Designing a minibinder for bacterial ribulose-phosphate 3-epimerase

Target sequence: MKEIKIVPSLMCCDFLNLNNEIKDLEKSGVDLFHIDIMDGNFVDNFAMSGTEIKSIKRITNIPLDVHLMVKEPLRYIKYFVDAGADIITVHIEACTHLNRTLQEIKNNNVKVGIALNPGTSHLLLEPIVDYLDIVLIMAVNPGFAGQDFIPSTVNKVKKTRDFLNSLGFNNVEIEVDGHIDIQTIPPLYDAGARIFVAGTAGLFYGDRNYEENVKKLRSCVY

Starting binder: SYSKEEIDAFIDSFPEGAREYLRRMAKSEEQYSYIEQMYAINKASGGKKSLFDLMMELFKLMS

All structures and binding outcomes here come from computational prediction, and none is measured.

Mutant 1. Q: Binder Lys60, in helix 4, rests against target Tyr79. What does K60A do? A: It is predicted to improve binding, and the mutant becomes the working design. Ala60 has no lasting contact with the target, but binder Tyr21 gains hydrogen bonds to target Ser49 and Glu52, while a few other helix 2 contacts disappear. Removing the long side chain may let the binder settle differently.

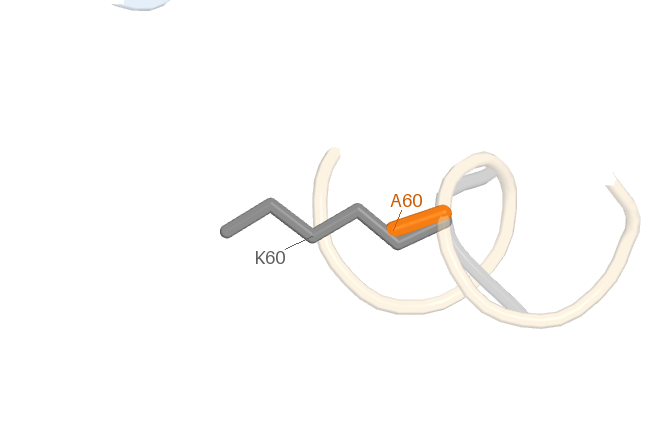
K60A, with no target residue near enough to draw; close-ups show the old side chain in gray, the new in orange and any target residues in blue. Here and below, any dashes link polar atoms that lie close in one sampled model; the text follows the consensus of the predictions, so the two can differ.

Mutant 2. Q: Binder Tyr21, in helix 2, lies against target Phe46, Ser49 and Glu52 and hydrogen-bonds to the last two. How does Y21L fare? A: The result is a large predicted loss, with no reliable binding pose, so the working design stands. Leucine is hydrophobic, but it probably cannot replace a ring that both packs and holds a hydroxyl out to polar partners.

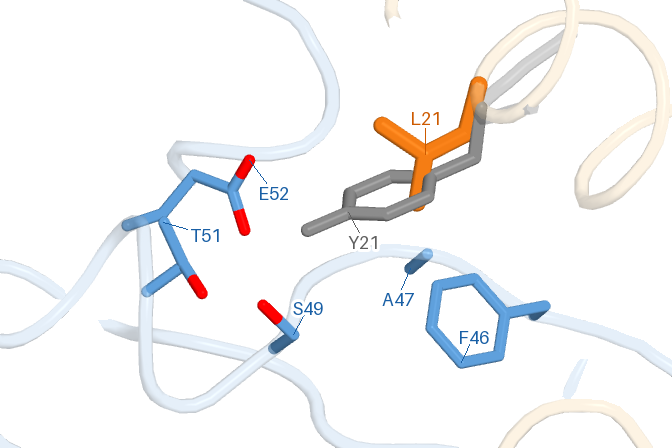
Y21L with target Phe46, Ser49 and Glu52.

Mutant 3. Q: Binder Gly17 grazes target Asn45 and Phe46, and binder Leu51 contacts the same Phe46 from helix 4. What follows from G17D with L51K? A: Predicted affinity is far lower, and the pair is dropped. The model cannot place this binder with confidence. Both changes bring a charge next to a nonpolar ring, so either or both could be responsible.

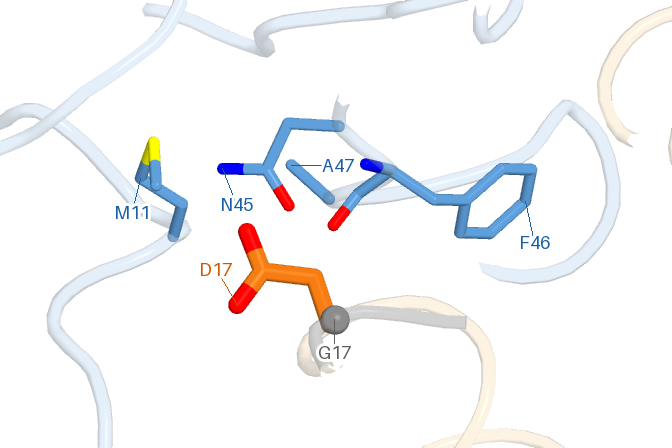
G17D with target Asn45, Phe46 and Ala47.

Mutant 4. Q: Binder Ala18 brushes target Phe46, while binder Phe59 packs against target Tyr79. What happens with A18L and F59L together? A: They are predicted to impair binding severely and are not kept. No dependable pose emerges. Leucine may crowd the target loop at position 18 or forfeit aromatic packing at 59, and this mutant cannot separate the two.

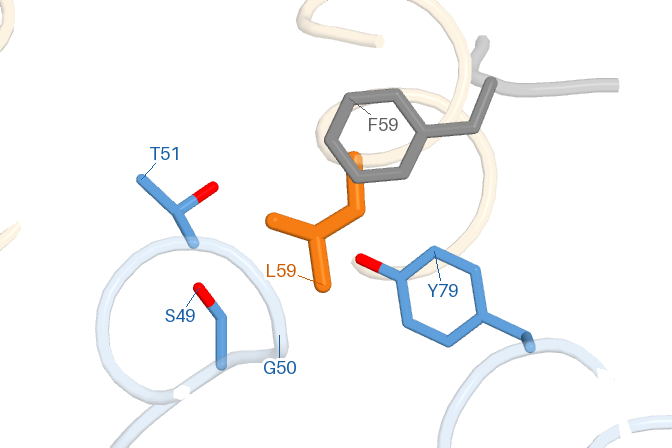
F59L with target Gly50, Thr51 and Tyr79.

Mutant 5. Q: Binder Leu51 touches target Phe46, and binder Phe52 sits among target Ile37, Asp39, Phe46, Val70, Tyr76 and Phe80. What is the effect of L51M plus F52Y? A: The predicted effect is strongly negative, leaving the working design as it is. The binder's placement becomes uncertain. A hydroxyl may fit poorly in this mostly hydrophobic pocket, though the change at 51 could also contribute.

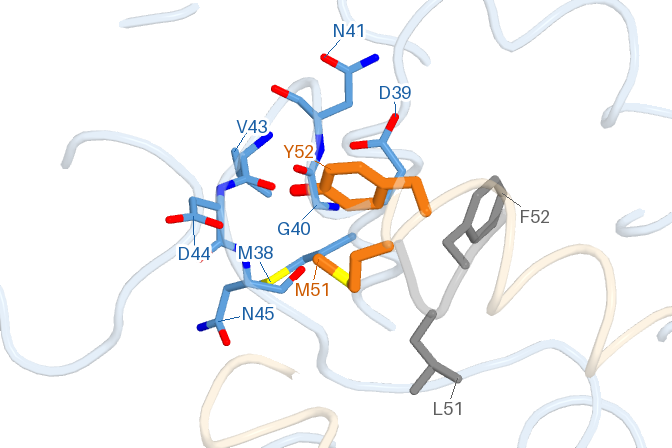
F52Y and L51M with target Asp39, Gly40, Asp44 and Asn45.

Mutant 6. Q: Binder Phe52 occupies that pocket, between target Ile37 on a strand and Tyr76 on a helix. How does F52M compare? A: It brings a predicted gain and joins the working design. Met52 keeps target Ile37, Asp39, Phe46 and Tyr76 but loses Val70 and Phe80. Next door, binder Asp53 forms a salt bridge with target Arg75. A flexible hydrophobic chain may seat helix 4 more comfortably than a rigid ring does.

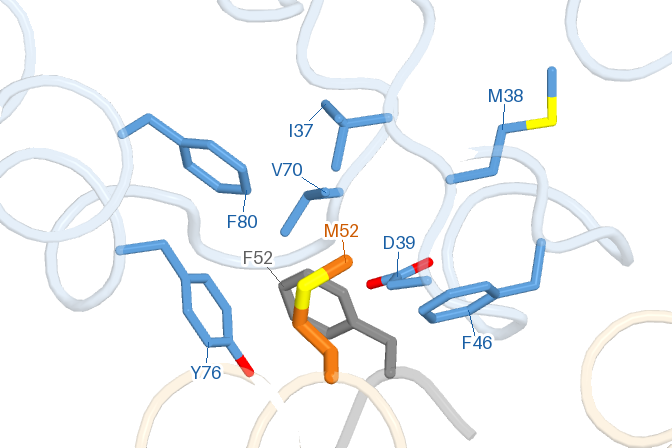
F52M with target Ile37, Asp39, Phe46 and Tyr76.

Mutant 7. Q: Binder Arg24 lies on target Phe15 and hydrogen-bonds to the backbone of target Ala47, while binder Met52 fills the pocket. What comes of R24I with M52E? A: The pair is predicted to be highly deleterious and is set aside. There is no trustworthy pose to inspect. Isoleucine lacks arginine's reach and side-chain hydrogen bonds, and glutamate would bury a negative charge near target Asp39. Either could account for the result.

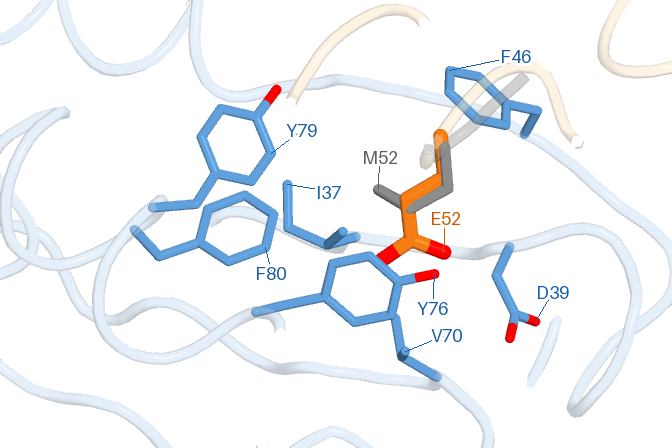
M52E with target Ile37, Asp39, Tyr76 and Phe80.

Mutant 8. Q: Besides Met52 in the pocket, helix 4 offers Phe59, which now contacts target Gly50, Lys54, Tyr79, Asp82 and Ala83. What do M52H and F59Y do? A: Predicted affinity is much lower, so neither is carried forward. The model finds no convincing arrangement. Both changes add polarity where a nonpolar side chain packs, a plausible cost that cannot be assigned to one of them.

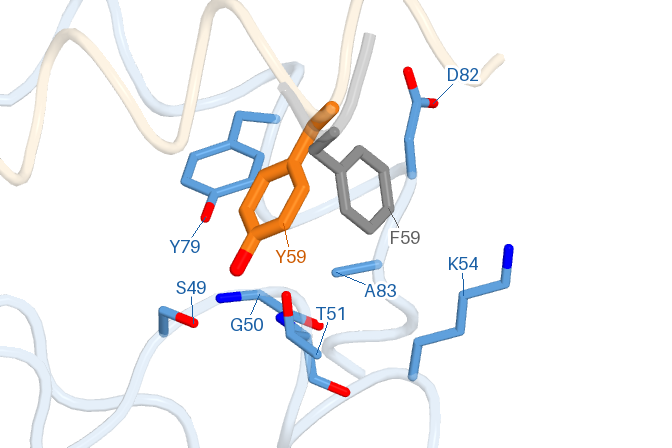
F59Y with target Gly50, Lys54, Tyr79, Asp82 and Ala83.

Mutant 9. Q: Binder Phe59 lies between two target helices, with Lys54 on one and Tyr79 and Asp82 on the other. How does F59R fare alone? A: It is predicted to impair binding greatly, and Phe59 stays. No reliable pose remains. Arginine could in principle pair with Asp82, but it would also approach the positive Lys54, and the site seems to prefer a flat, nonpolar ring.

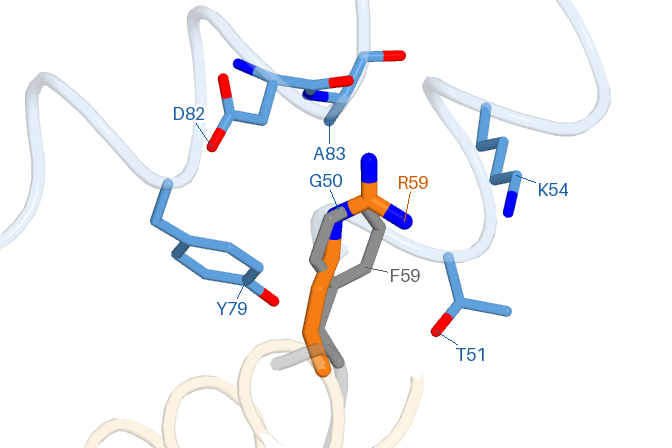
F59R with target Lys54, Tyr79 and Asp82.

Mutant 10. Q: Binder Met56 nestles against target Tyr76 and Tyr79. What is the outcome of M56D? A: A large predicted loss follows, and the change is discarded. The binder no longer has a well-defined position on the target. Short, charged aspartate probably cannot match the way methionine lies along the two rings, and it is costly to shield from water.

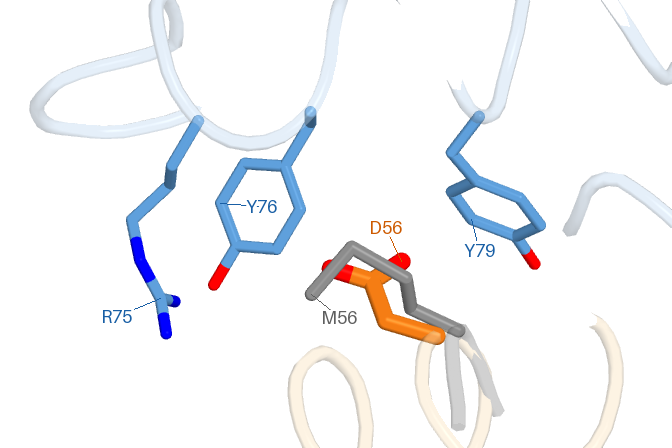
M56D with target Arg75, Tyr76 and Tyr79.

Mutant 11. Q: Binder Asp53 makes a salt bridge with target Arg75 and both touches and hydrogen-bonds to target Tyr76. What does D53A do? A: Its predicted effect is sharply negative, so the working design keeps Asp53. Ala53 only skims Tyr76, although binder Met52 now reaches target Phe80. The lost salt bridge and hydrogen bond are the likely cause, suggesting that polar pairing matters at the pocket's edge.

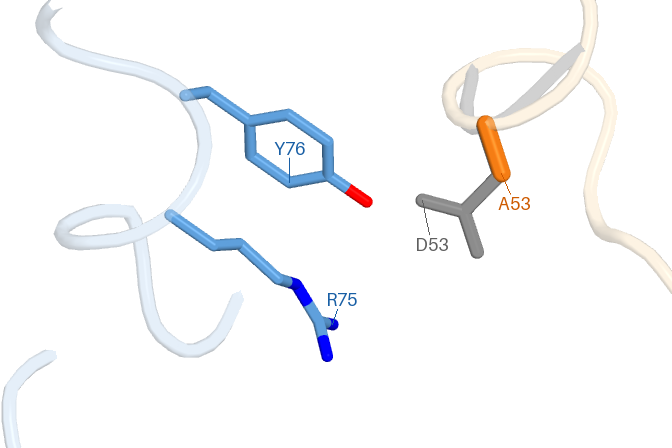
D53A with target Arg75 and Tyr76.

Mutant 12. Q: With binder Met56 lying on target Tyr76 and Tyr79, how does M56F turn out? A: It is predicted to be strongly deleterious and is not adopted. Phe56 still touches both tyrosines, but binder Met52 loses target Ile37. The stiffer ring may nudge helix 4 out of position, though the contacts explain little of so large a drop.

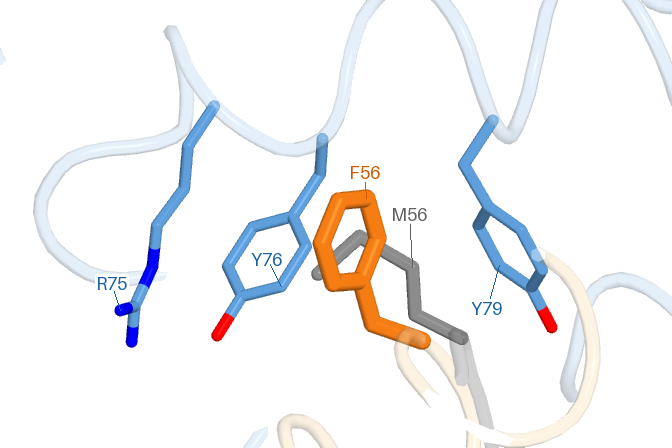
M56F with target Arg75, Tyr76 and Tyr79.

Mutant 13. Q: Binder Pro15, in a loop, has no persistent target contact, and binder Met55 in helix 4 touches target Ser49. What follows from P15N with M55Q? A: Predicted affinity is higher, and both changes enter the working design. Asn15 hydrogen-bonds to target Asp44 and rests against it and Asn45, while Gln55 keeps the Ser49 contact. Elsewhere, binder Ala18 settles on target Phe46, binder Met52 trades Phe46 for Phe80, and the contacts with target Ala47 go. Both amides plausibly suit their polar neighbors, but neither change is tested alone.

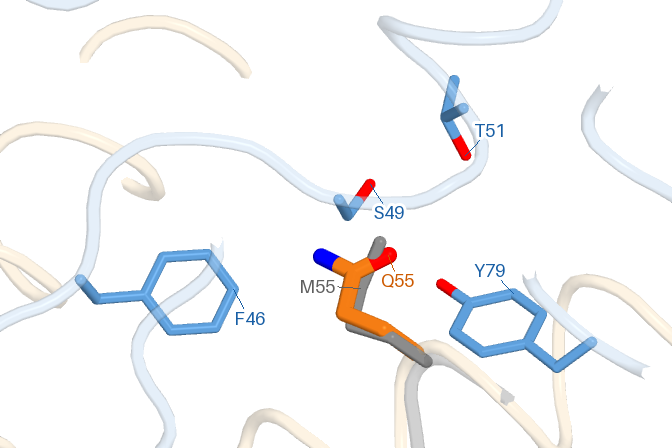
M55Q with target Phe46, Ser49, Thr51 and Tyr79.

Mutant 14. Q: Binder Met52 now contacts target Ile37, Asp39, Val70, Tyr76 and Phe80. What happens when M52F restores the starting residue? A: The reversal is predicted to impair binding substantially, and Met52 remains. Phe52 holds these contacts except for Phe80. Farther off, binder Asn15 loses its packing on target Asp44 and Asn45, and binder Tyr21 its hydrogen bond to target Ser49. The ring seems to fit only by shifting the rest of the binder, in line with mutant 6.

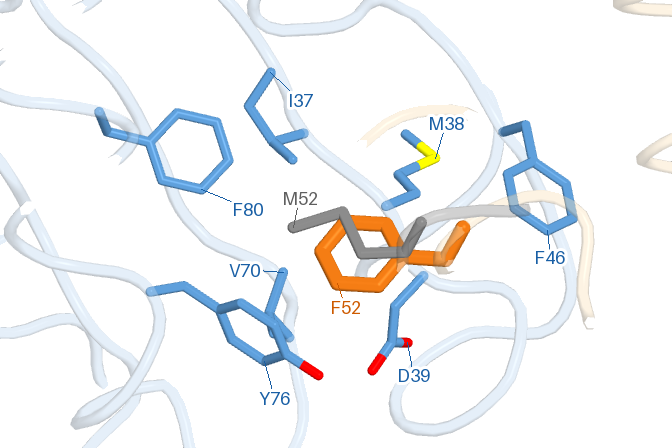
M52F with target Ile37, Asp39, Val70, Tyr76 and Phe80.

Mutant 15. Q: Binder Ala18 sets its methyl group against target Phe46. How does A18D fare? A: Predicted affinity is far lower, and the working design is unchanged. The model gives no credible pose. Aspartate would press a larger, charged group against a hydrophobic ring, probably with little room for the water it needs.

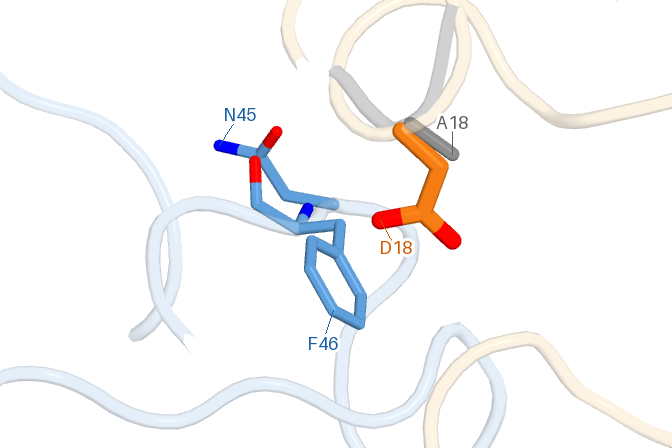
A18D with target Asn45 and Phe46.

Mutant 16. Q: Binder Tyr21 packs against target Phe46 and Glu52 and hydrogen-bonds to target Ser49 and Glu52. What does Y21S do? A: It produces a large predicted loss and is left behind. Ser21 touches only Phe46, and binder Arg24 loses target Phe15 and Leu16. Serine has a hydroxyl but apparently cannot reach the same partners. Together with Y21L, this suggests that the site needs both tyrosine's size and its polar tip.

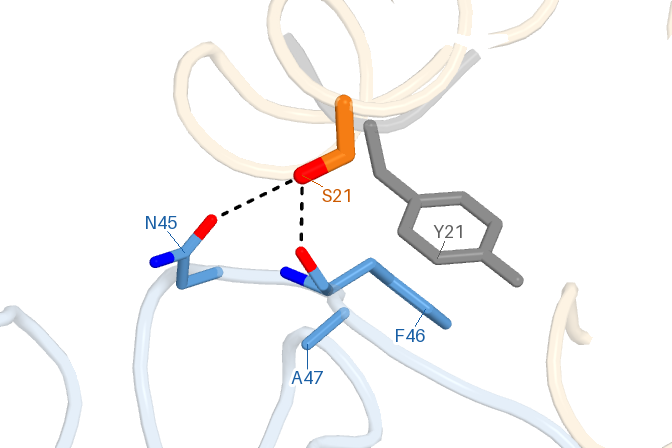
Y21S with target Asn45, Phe46 and Ala47.

Mutant 17. Q: Binder Ala18 rests on target Phe46. What is the effect of A18L, this time by itself? A: The predicted effect is strongly negative, so Ala18 is retained. Leu18 touches target Asn45 as well as Phe46, and helix 2 regains its contacts with target Ala47. However, binder Asn15 loses target Asn45, and binder Arg24 loses target Leu16. Since aspartate also fares poorly here, extra bulk probably disturbs a close fit.

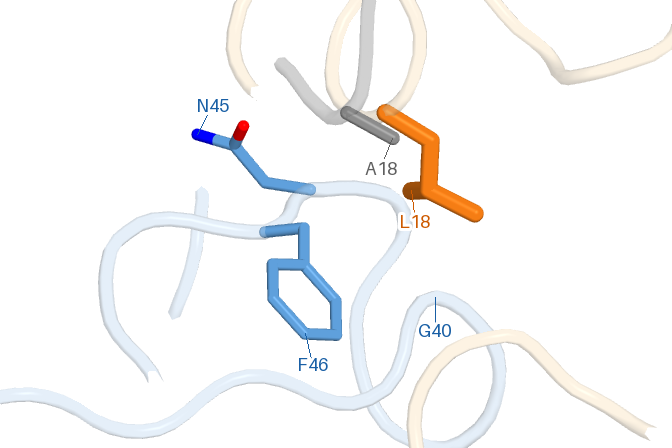
A18L with target Gly40, Asn45 and Phe46.

The best design overall is mutant 13, which carries K60A, F52M, P15N and M55Q. It has a confidently modelled interface, and its predicted affinity is far higher than that of the starting binder.

Final binder: SYSKEEIDAFIDSFNEGAREYLRRMAKSEEQYSYIEQMYAINKASGGKKSLMDLQMELFALMS

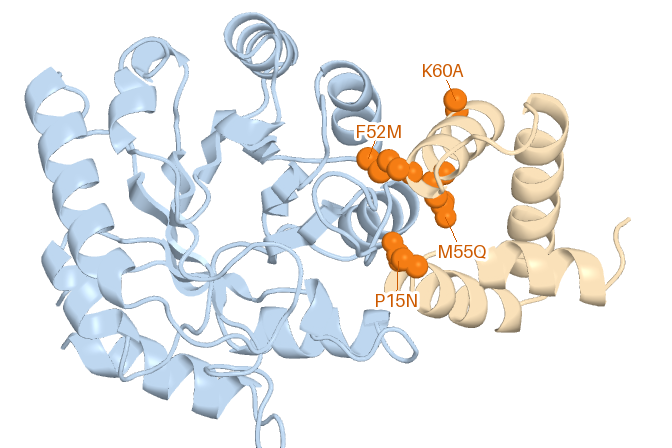
The final complex, with the target in pale blue, the binder in pale orange and side chains that differ from the start as orange spheres.

Against this target, the predictions favor a binder whose helix 4 presents well-fitted hydrophobic side chains. Flexible methionine is preferred at 52, in the pocket formed by target Ile37, Val70, Tyr76 and Phe80, and at 56, against target Tyr76 and Tyr79. Phe59 supplies a nonpolar ring between the target helices, Asp53 pairs with target Arg75 and Tyr76, and alanine does better than lysine at 60.

Along the target loop from Asp44 to Ser49, the predictions favor small Ala18 against Phe46, and Tyr21 spanning from Phe46 to Ser49 and Glu52. Binder Asn15 and Gln55 are favored as a pair. Binder Leu51 on target Phe46 and binder Arg24 on target Phe15 and Leu16 complete the interface, though neither is tested alone.

The predictions argue against aspartate at 18 or 56, arginine at 59, extra bulk at 18 and phenylalanine at 52 or 56. They also argue against shortening Tyr21 or removing the carboxylate of Asp53.